# Mutational analysis of a minibinder against a bacterial MIP18 family-like domain-containing protein

The target was a MIP18 family-like domain-containing protein from bacteria.

Target sequence: MAKKLTKKDVIDALYNVIDMEIGLDIVNLGFVYGIDIDDDNNVKVVMTLTTPGCPLVAPLQEDVANRLKEIGANDVQVELVWDPPWNPSMMSEEARKRLLGE

Starting minibinder sequence: GPHYRNADEDFRFSRRDLRRLARGAERYHEYYDSRGRLRRLYAVRVPRARDKRGRYVNALIFINYVVADPDRWHYNVWVID

Structure prediction before any mutation:
Amino acid sequence: MAKKLTKKDVIDALYNVIDMEIGLDIVNLGFVYGIDIDDDNNVKVVMTLTTPGCPLVAPLQEDVANRLKEIGANDVQVELVWDPPWNPSMMSEEARKRLLGE
Amino acid sequence: GPHYRNADEDFRFSRRDLRRLARGAERYHEYYDSRGRLRRLYAVRVPRARDKRGRYVNALIFINYVVADPDRWHYNVWVID
């Protein structure tokens, strides 16, 4: 492989992925629970959403996969998990300031 | 920080209720959805929100709607413990 992706590379790309229900990126929302990158740049993203069964899941997963392929990922797997359930305290400080005035 | 739990199942707001809550909000932010429609998101604090069981809870309510179609609203409710 010409370049090994790092977790930072993946996180930086994920800042471009916008959740359509809240309208912020999935990193600031705290949706990203885990990132695994193997030696071949296959990337697994473990993430959540605000509610299960959202009809916008497939477009969001596709956006994640596309963004990561653009930076050099080979295969991308997006695993959705619901435990722990997401809540607003998982948002970054900046997101809480912008949305909640905190 | 605050401890939150999801309470969507404990509330049923009408569109009139949501408009009233949004009108009282101090801020909102706008974004475009995947179909290119402009949406507004409100984060509204309601210290004594009354749930379906008649209990009063301290709630944070996310409300969004399509700006061009204000009858298409949805919301999420979080109880602050």
């Amino acid at each position: 492989m010409a370049k090994k992706l790092t977790k930072k590379d993946v996180i930086d790309a994920l800042y471009n992925v916008i959740d359509m229900e809240i309208g912020l990126d999935i990193v600031n929302l705290g949706f990203v629970y885990g990132i695994d990158i193997d030696d071949d740049n296959n990337v697994k993203v473990v993430m959540t959403l605000t509610t299960p069964g959202c009809p916008l899941v497939a477009p969001l997963q596709e956006d994640v996969a596309n963004r990561l392929k653009e930076i050099g990922a080979n295969d991308v797997q997006v695993e959705l998990v619901w435990d722990p359930p997401w809540n607003p305290s998982m948002m970054s400080e900046e997101a809480r300031k912008r949305l909640l005035g905190e | 920080g605050p401890h939150y739990r999801n309470a969507d199942e404990d509330f049923r707001f009408s569109r009139r209720d949501l408009r009233r809550l949004a009108r009282g909000a101090e801020r909102y932010h706008e974004y475009y959805d995947s179909r290119g429609r402009l949406r507004r998101l409100y984060a509204v604090r309601v210290p004594r929100a009354r749930d379906k069981r008649g209990r009063y809870v301290n709630a944070l309510i996310f409300i969004n709607y399509v700006v061009a179609d204000p009858d298409r609203w949805h919301y999420n409710v979080w109880v602050i413990d």

All structures and effects on binding described here were computed rather than measured, and however reasonable they appear, they remain predictions.

## Round 1: D8S

The binder mutation D8S ranked better than the starting design and became the current lead. The loop aspartate had only grazed target T51, and serine made no lasting contact. Elsewhere, binder F62 gained contacts with target I22 and W86. The benefit may have been indirect, since the contacts at position 8 did not explain it.

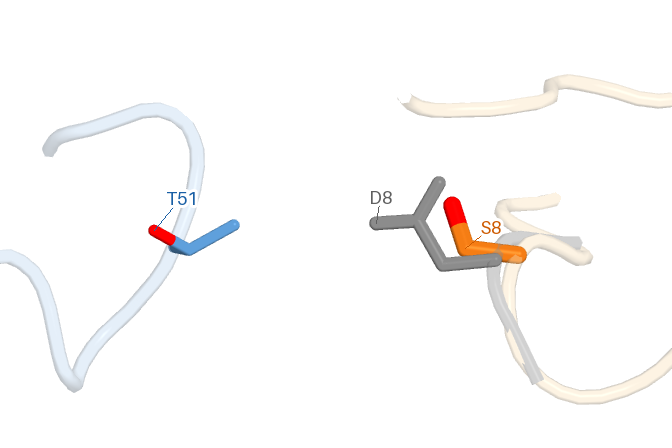
D8S beside target T51, with the old side chain in gray, the new one in orange and the target residue in blue. In every panel, a dashed line is a polar contact in that particular model; only those that persist from model to model count as bonds in the text.

## Round 2: L60I

L60I scored far below the current lead and was discarded. In strand 6, leucine had rested against target P88 and L100, whereas isoleucine reached only L100. Nearby binder F62 also lost target I22, W86 and P88. Isoleucine is just as hydrophobic but branches closer to the backbone, which suggested that shape mattered here.

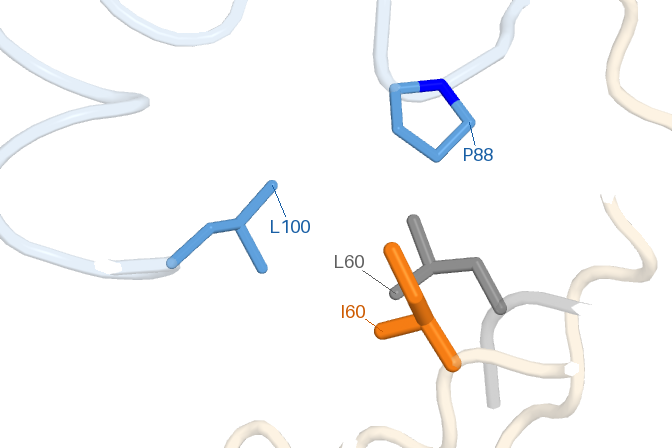
L60I with target P88 and L100.

## Round 3: L41F

L41F came out ahead in the prediction and joined D8S in the current lead. This strand 3 position contacted target I22 and L99 both before and after the change, so the larger aromatic side chain probably filled the same hydrophobic patch more completely. Binder N64 also settled against target E21, while binder H29 lost target L24.

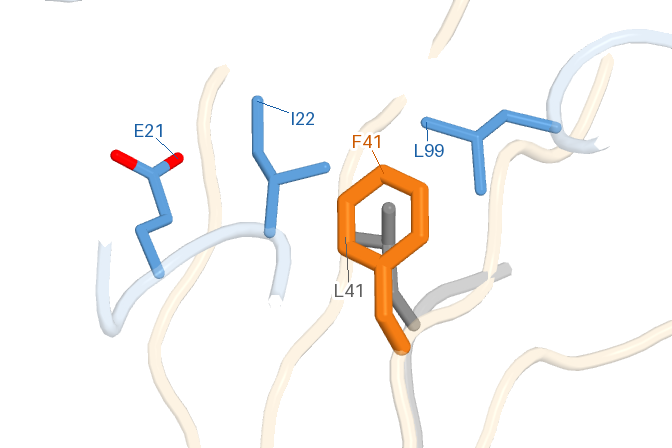
L41F with target E21, I22 and L99.

## Round 4: N76R

N76R ranked level with the current lead and was not adopted. The strand 7 asparagine had formed hydrogen bonds with target E21 and T50, which arginine replaced with a salt bridge to E21. Binder N6 gained a hydrogen bond to target T51, but binder N64 lost its packing against E21. One set of polar interactions had apparently been traded for another of similar value.

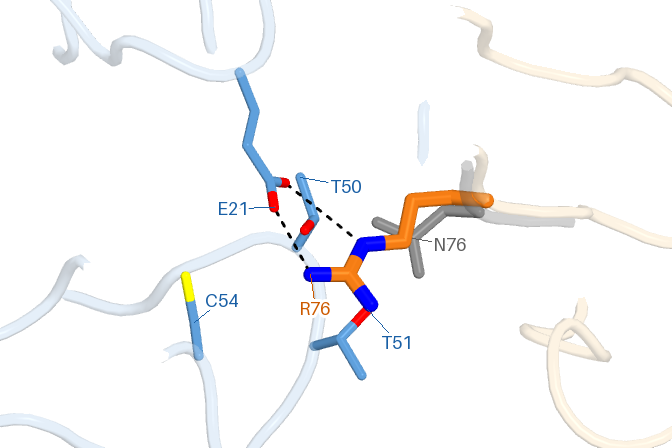
N76R with target E21, T50, T51 and C54.

## Round 5: Y31E

Y31E was predicted to be harmless but offered no gain, so tyrosine stayed. From strand 2, it had hydrogen-bonded to the backbone of target M20 and E21 and lain across M20, I22 and G23. Glutamate touched only target I18. New contacts from binder D33 and F41 to target M20 may have compensated, although the contacts did not fully explain such tolerance.

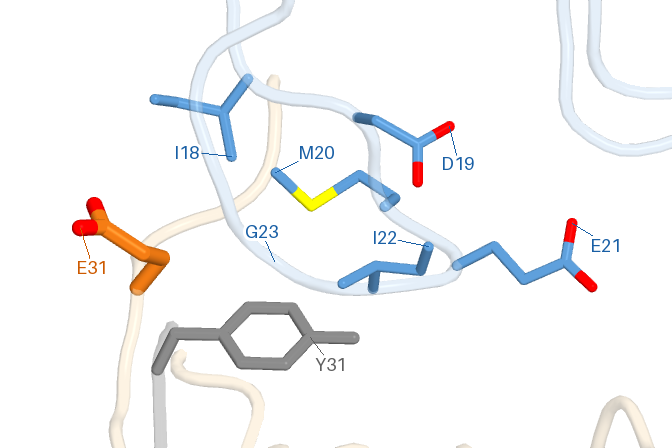
Y31E with the target segment from I18 to G23.

## Round 6: P2N+S8D+N76R

The combination P2N+S8D+N76R scored about the same as the current lead and was set aside. Binder position 2 remained at the fringe, brushing target S89 and now E102, and the restored D8 had no stable partner. Binder R76 again exchanged the asparagine's hydrogen bonds for a salt bridge to target E21, and also leaned on target T51. Any cost of undoing D8S could not be separated from the other changes.

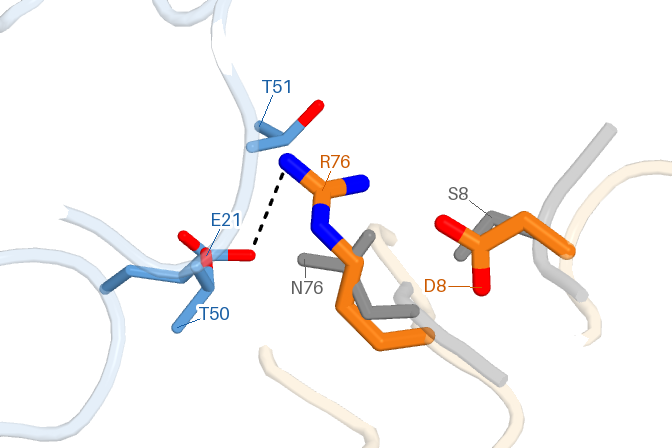
N76R and S8D with target E21, T50 and T51.

## Round 7: H29T+L60F+N76V

H29T+L60F+N76V ranked worse and was dropped. In strand 2, threonine gave up the histidine's contacts with target G23 and L99 for a contact with L24 and a hydrogen bond to the I22 backbone. Binder F60 kept target L100 but missed P88, and the nonpolar V76 could not maintain the hydrogen bonds to target E21 and T50. Each mutation removed something, so none could be blamed alone.

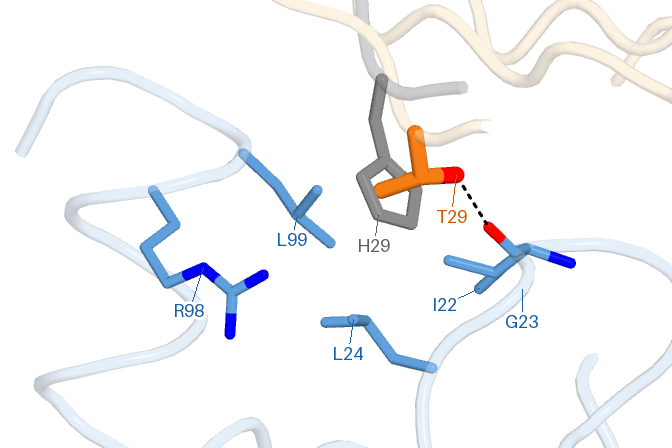
H29T with target I22, G23, L24, R98 and L99.

## Round 8: W78V

W78V came out far behind in the prediction, and tryptophan was retained. In strand 7, its broad ring system had covered target T50, W86, N87 and P88. The valine variant could not be placed reliably on the target, leaving its contacts unknown. The likely inference was that a small side chain could not replace this anchor.

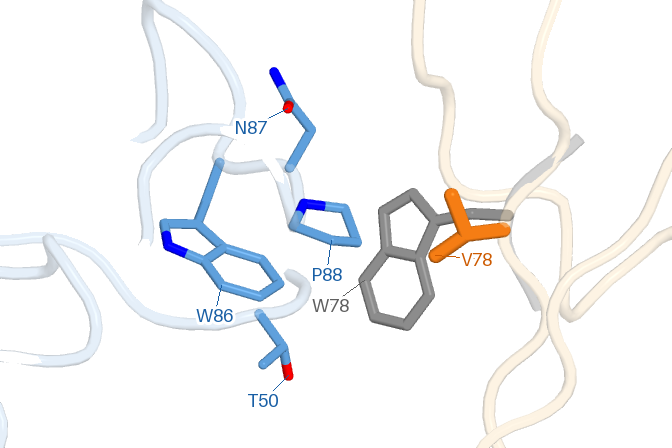
W78V superimposed on the current lead's pose, with target T50, W86, N87 and P88.

## Round 9: F62I

F62I was predicted to be very harmful and was rejected. The strand 6 phenylalanine had bridged target I22, W86, P88 and L100, hydrophobic residues from separate stretches of the chain. Isoleucine held none of them, presumably because it lacked the reach and flat face of the ring. Gains elsewhere, including a hydrogen bond from binder Y4 to target E102, did not make up the difference.

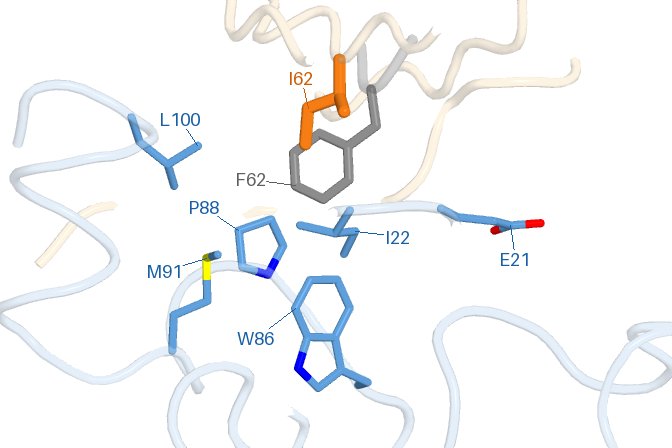
F62I with target E21, I22, W86, P88, M91 and L100.

## Round 10: F41V

With F41V, the design ranked far worse, so F41 remained. Valine still touched target I22 but no longer reached L99. Binder F62 also lost target I22 and W86, and binder Y31 lost its hydrogen bond to the target E21 backbone. The short, branched side chain seemed to unsettle the surrounding interface as well as its own patch.

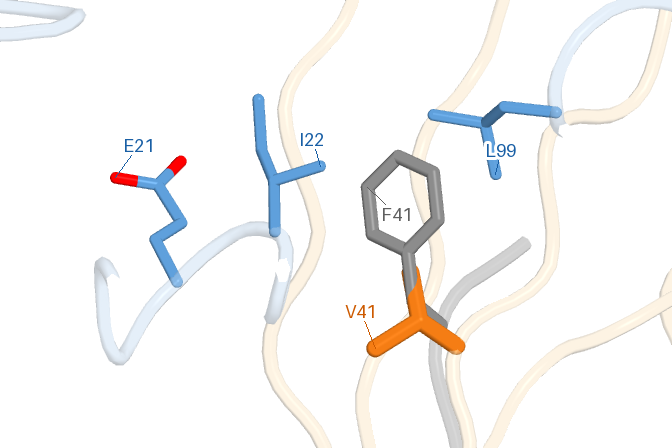
F41V with target E21, I22 and L99.

## Round 11: D33T

D33T scored on a par with the current lead and was not carried forward. The strand 2 aspartate had skimmed target M20, and threonine, with its methyl group, made firmer contact. Binder R35 also reached target P59. These additions were perhaps too peripheral to matter.

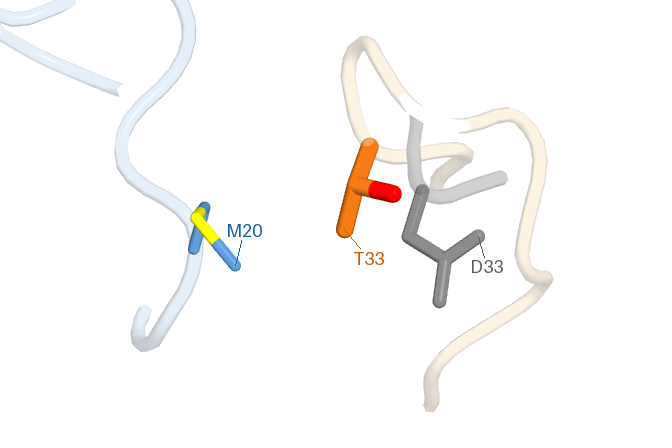
D33T beside target M20.

## Round 12: Y4W+Y31F+N76R

Y4W+Y31F+N76R came out even in the prediction, leaving the current lead in place. Binder W4 retained target N87 and P88 but lost S89. Binder F31 still covered target M20, I22 and G23 but, lacking a hydroxyl, lost the backbone hydrogen bonds. Binder R76 formed a salt bridge with target E21 and hydrogen bonds with T50 and T51. Gains and losses may have cancelled.

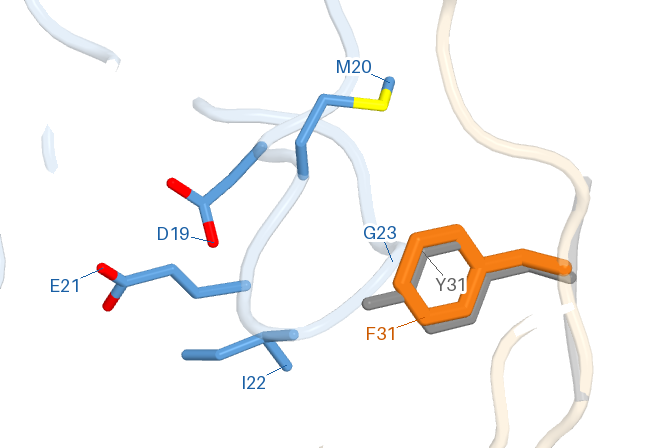
Y31F with the target segment from D19 to G23.

## Round 13: R45K

The conservative mutation R45K ranked about the same and was not kept. In strand 3, lysine preserved the salt bridge to target E102 but lost the arginine's hydrogen bond to the backbone of target L100. Binder F62 also slipped off L100. A positive charge appeared sufficient, although no uncharged residue was tested here.

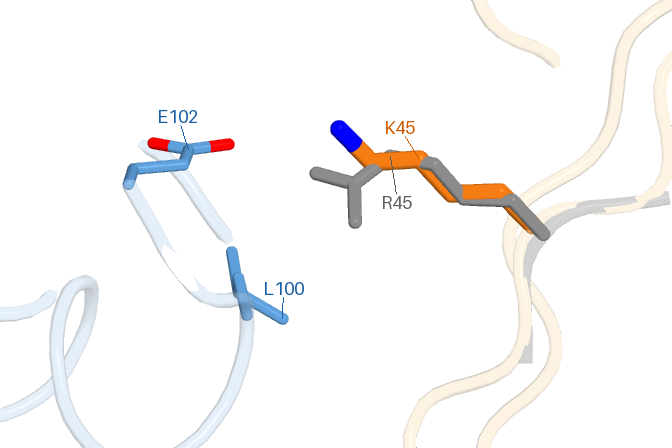
R45K with target L100 and E102.

## Round 14: S34A

S34A was predicted to be neutral, and the current lead was unchanged. Serine and alanine in this binder loop both made only glancing contact with target M20, and nothing shifted elsewhere. The hydroxyl seemed to contribute little.

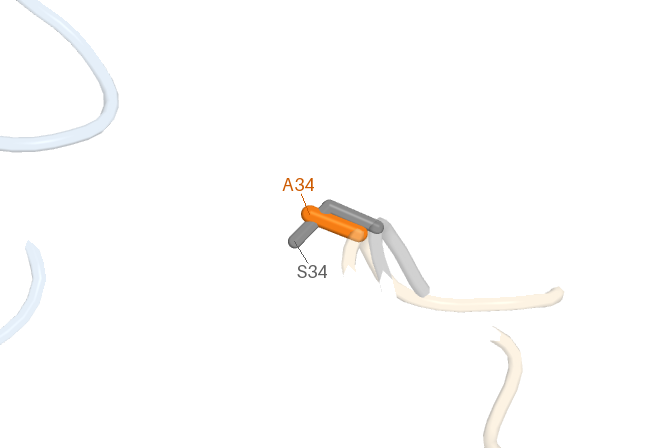
S34A, with no target residue near enough to be drawn.

## Round 15: Y4R

Y4R scored below the current lead and was discarded. The strand 1 tyrosine had lain along target N87, P88 and S89, whereas arginine kept only N87. Aromatic rings often stack well against proline, which a flexible, charged side chain probably could not imitate. A new contact between binder H74 and target E21 did not offset the loss.

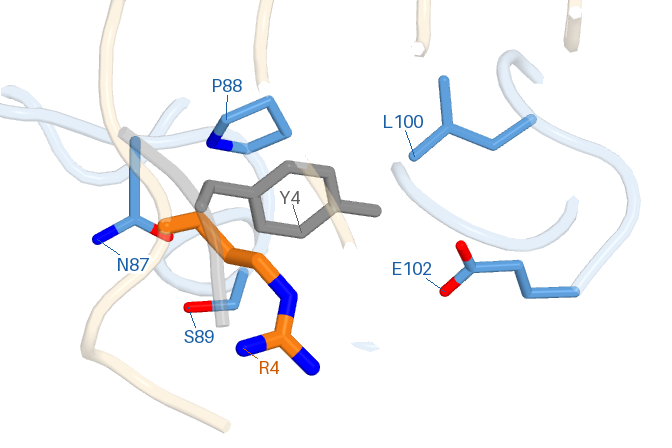
Y4R with target N87, P88, S89, L100 and E102.

## Round 16: R27Y+Y31V+F62V

R27Y+Y31V+F62V ranked far worse and was rejected. No dependable bound arrangement emerged, so only the former contacts could be examined. Binder R27 had lightly touched the target from R98 to G101, Y31 had covered the target loop around I22, and F62 had spanned the hydrophobic patch. Losing the ring at position 62 was a plausible cause given round 9, but this variant did not isolate it.

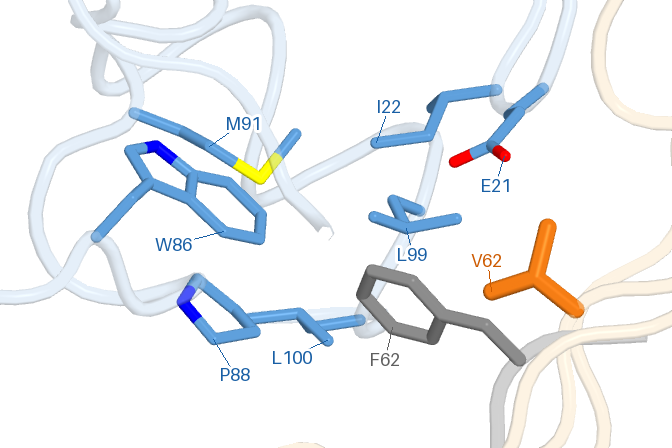
F62V with target E21, I22, W86, P88, M91, L99 and L100.

## Round 17: F41S

F41S came out behind in the prediction, and phenylalanine again stayed. Serine exchanged the ring's contacts with target I22 and L99 for a hydrogen bond to the I22 backbone. Binder H29 also lost target L99, and binder F62 lost target W86 and L100. The penalty was milder than with valine, perhaps because the hydrogen bond and a new contact from binder A43 to target L99 partly compensated.

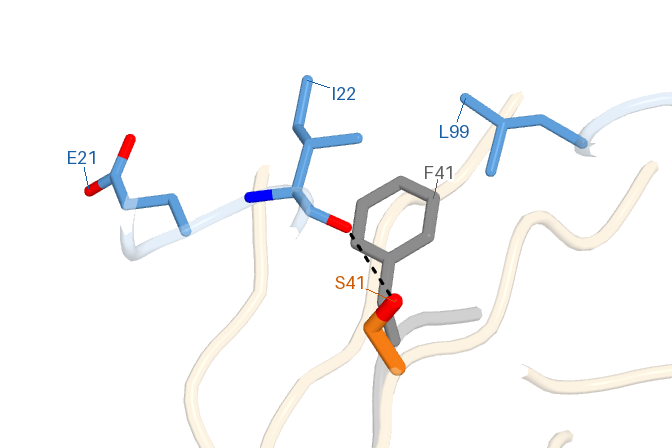
F41S with target E21, I22 and L99.

## Round 18: P2N+Y65R+N76R

P2N+Y65R+N76R scored above the current lead, and all three mutations were carried forward. Binder position 2 still only brushed target S89, and position 65 in strand 6 had no persistent target contact before or after. Where N76 had hydrogen-bonded to target E21 and T50, arginine formed a salt bridge with E21, hydrogen-bonded to T50 and T51, and lay against E21 and T51. Binder F62 gained target M91, while binder W78 lost target N87.

Arginine suited this acidic, hydroxyl-bearing site chemically, yet N76R had brought no gain alone or in earlier combinations. The improvement could therefore be assigned only to the three mutations together.

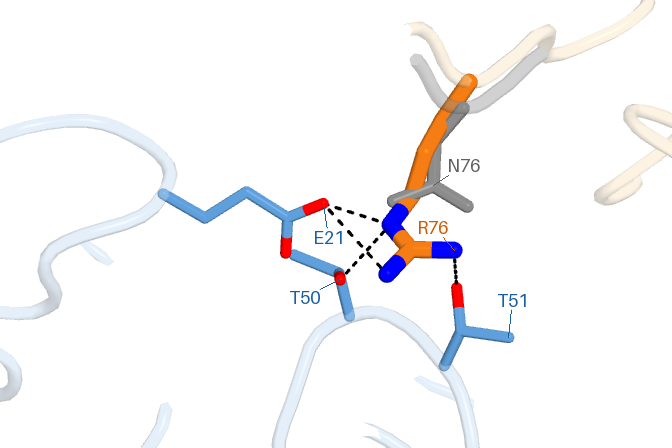
N76R with target E21, T50 and T51.

## Round 19: D33M

D33M was predicted to be harmful and was not retained. Methionine reached target I18 and M20, where aspartate had scarcely met M20. However, binder Y31 lost both its hydrogen bond and its packing with M20, and binder H29 lost target L99 while gaining I22 and L24. Unlike the smaller threonine of round 11, methionine may have crowded Y31 out of position.

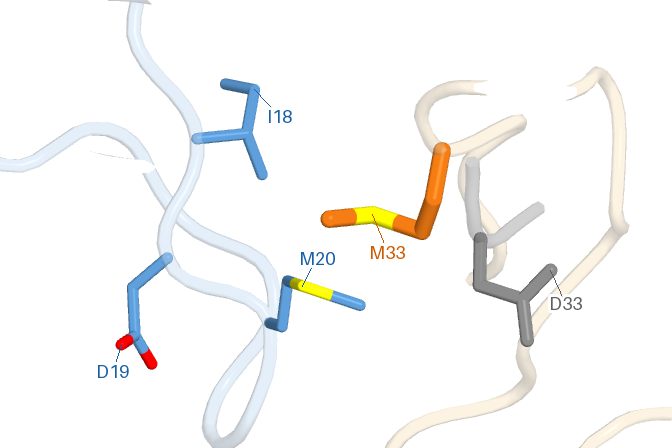
D33M with target I18, D19 and M20.

## The final design: P2N+D8S+L41F+Y65R+N76R

The best design overall was the one from round 18. It ranked far better than the starting design, and its interface was predicted with confidence.

Final sequence: GNHYRNASEDFRFSRRDLRRLARGAERYHEYYDSRGRLRRFYAVRVPRARDKRGRYVNALIFINRVVADPDRWHYRVWVID

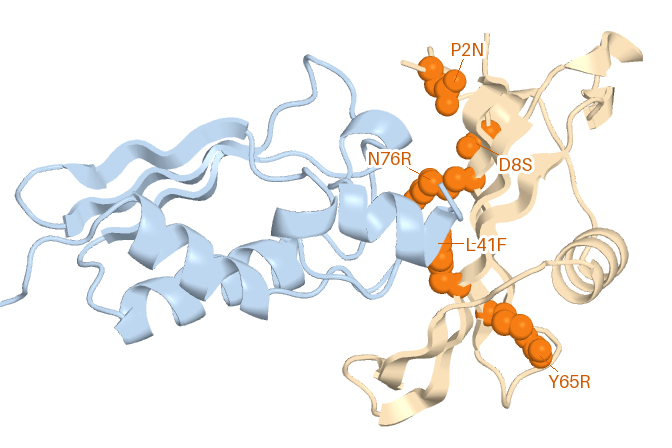
The whole final complex, with the target in pale blue, the binder in pale orange and the side chains that differ from the start as orange spheres.

## What the predictions favored for this target

The predictions favored large, well-fitted hydrophobic side chains presented from the binder's strands. Binder F62 spanned target I22, W86, P88, M91 and L100, binder W78 covered target T50, W86 and P88, and binder F41 bridged target I22 and L99. Every smaller residue tried at these positions ranked worse. Leucine was preferred at binder position 60, against target P88 and L100, and an aromatic ring at position 4, along target N87 and P88.

Polar contacts were more interchangeable. Target E21 and T50 accepted asparagine or arginine at binder position 76, with arginine present in the best combination, and target E102 accepted arginine or lysine at position 45. Binder Y31 tolerated glutamate despite its extensive contacts, and serine was favored over aspartate at position 8 without engaging the target.

The changes to avoid were shrinking the aromatic anchors at binder positions 41, 62 and 78, placing isoleucine at 60, replacing the ring at 4 with arginine, and extending position 33 to methionine. Added contacts at the edge did not make up for a disturbed hydrophobic center in these predictions.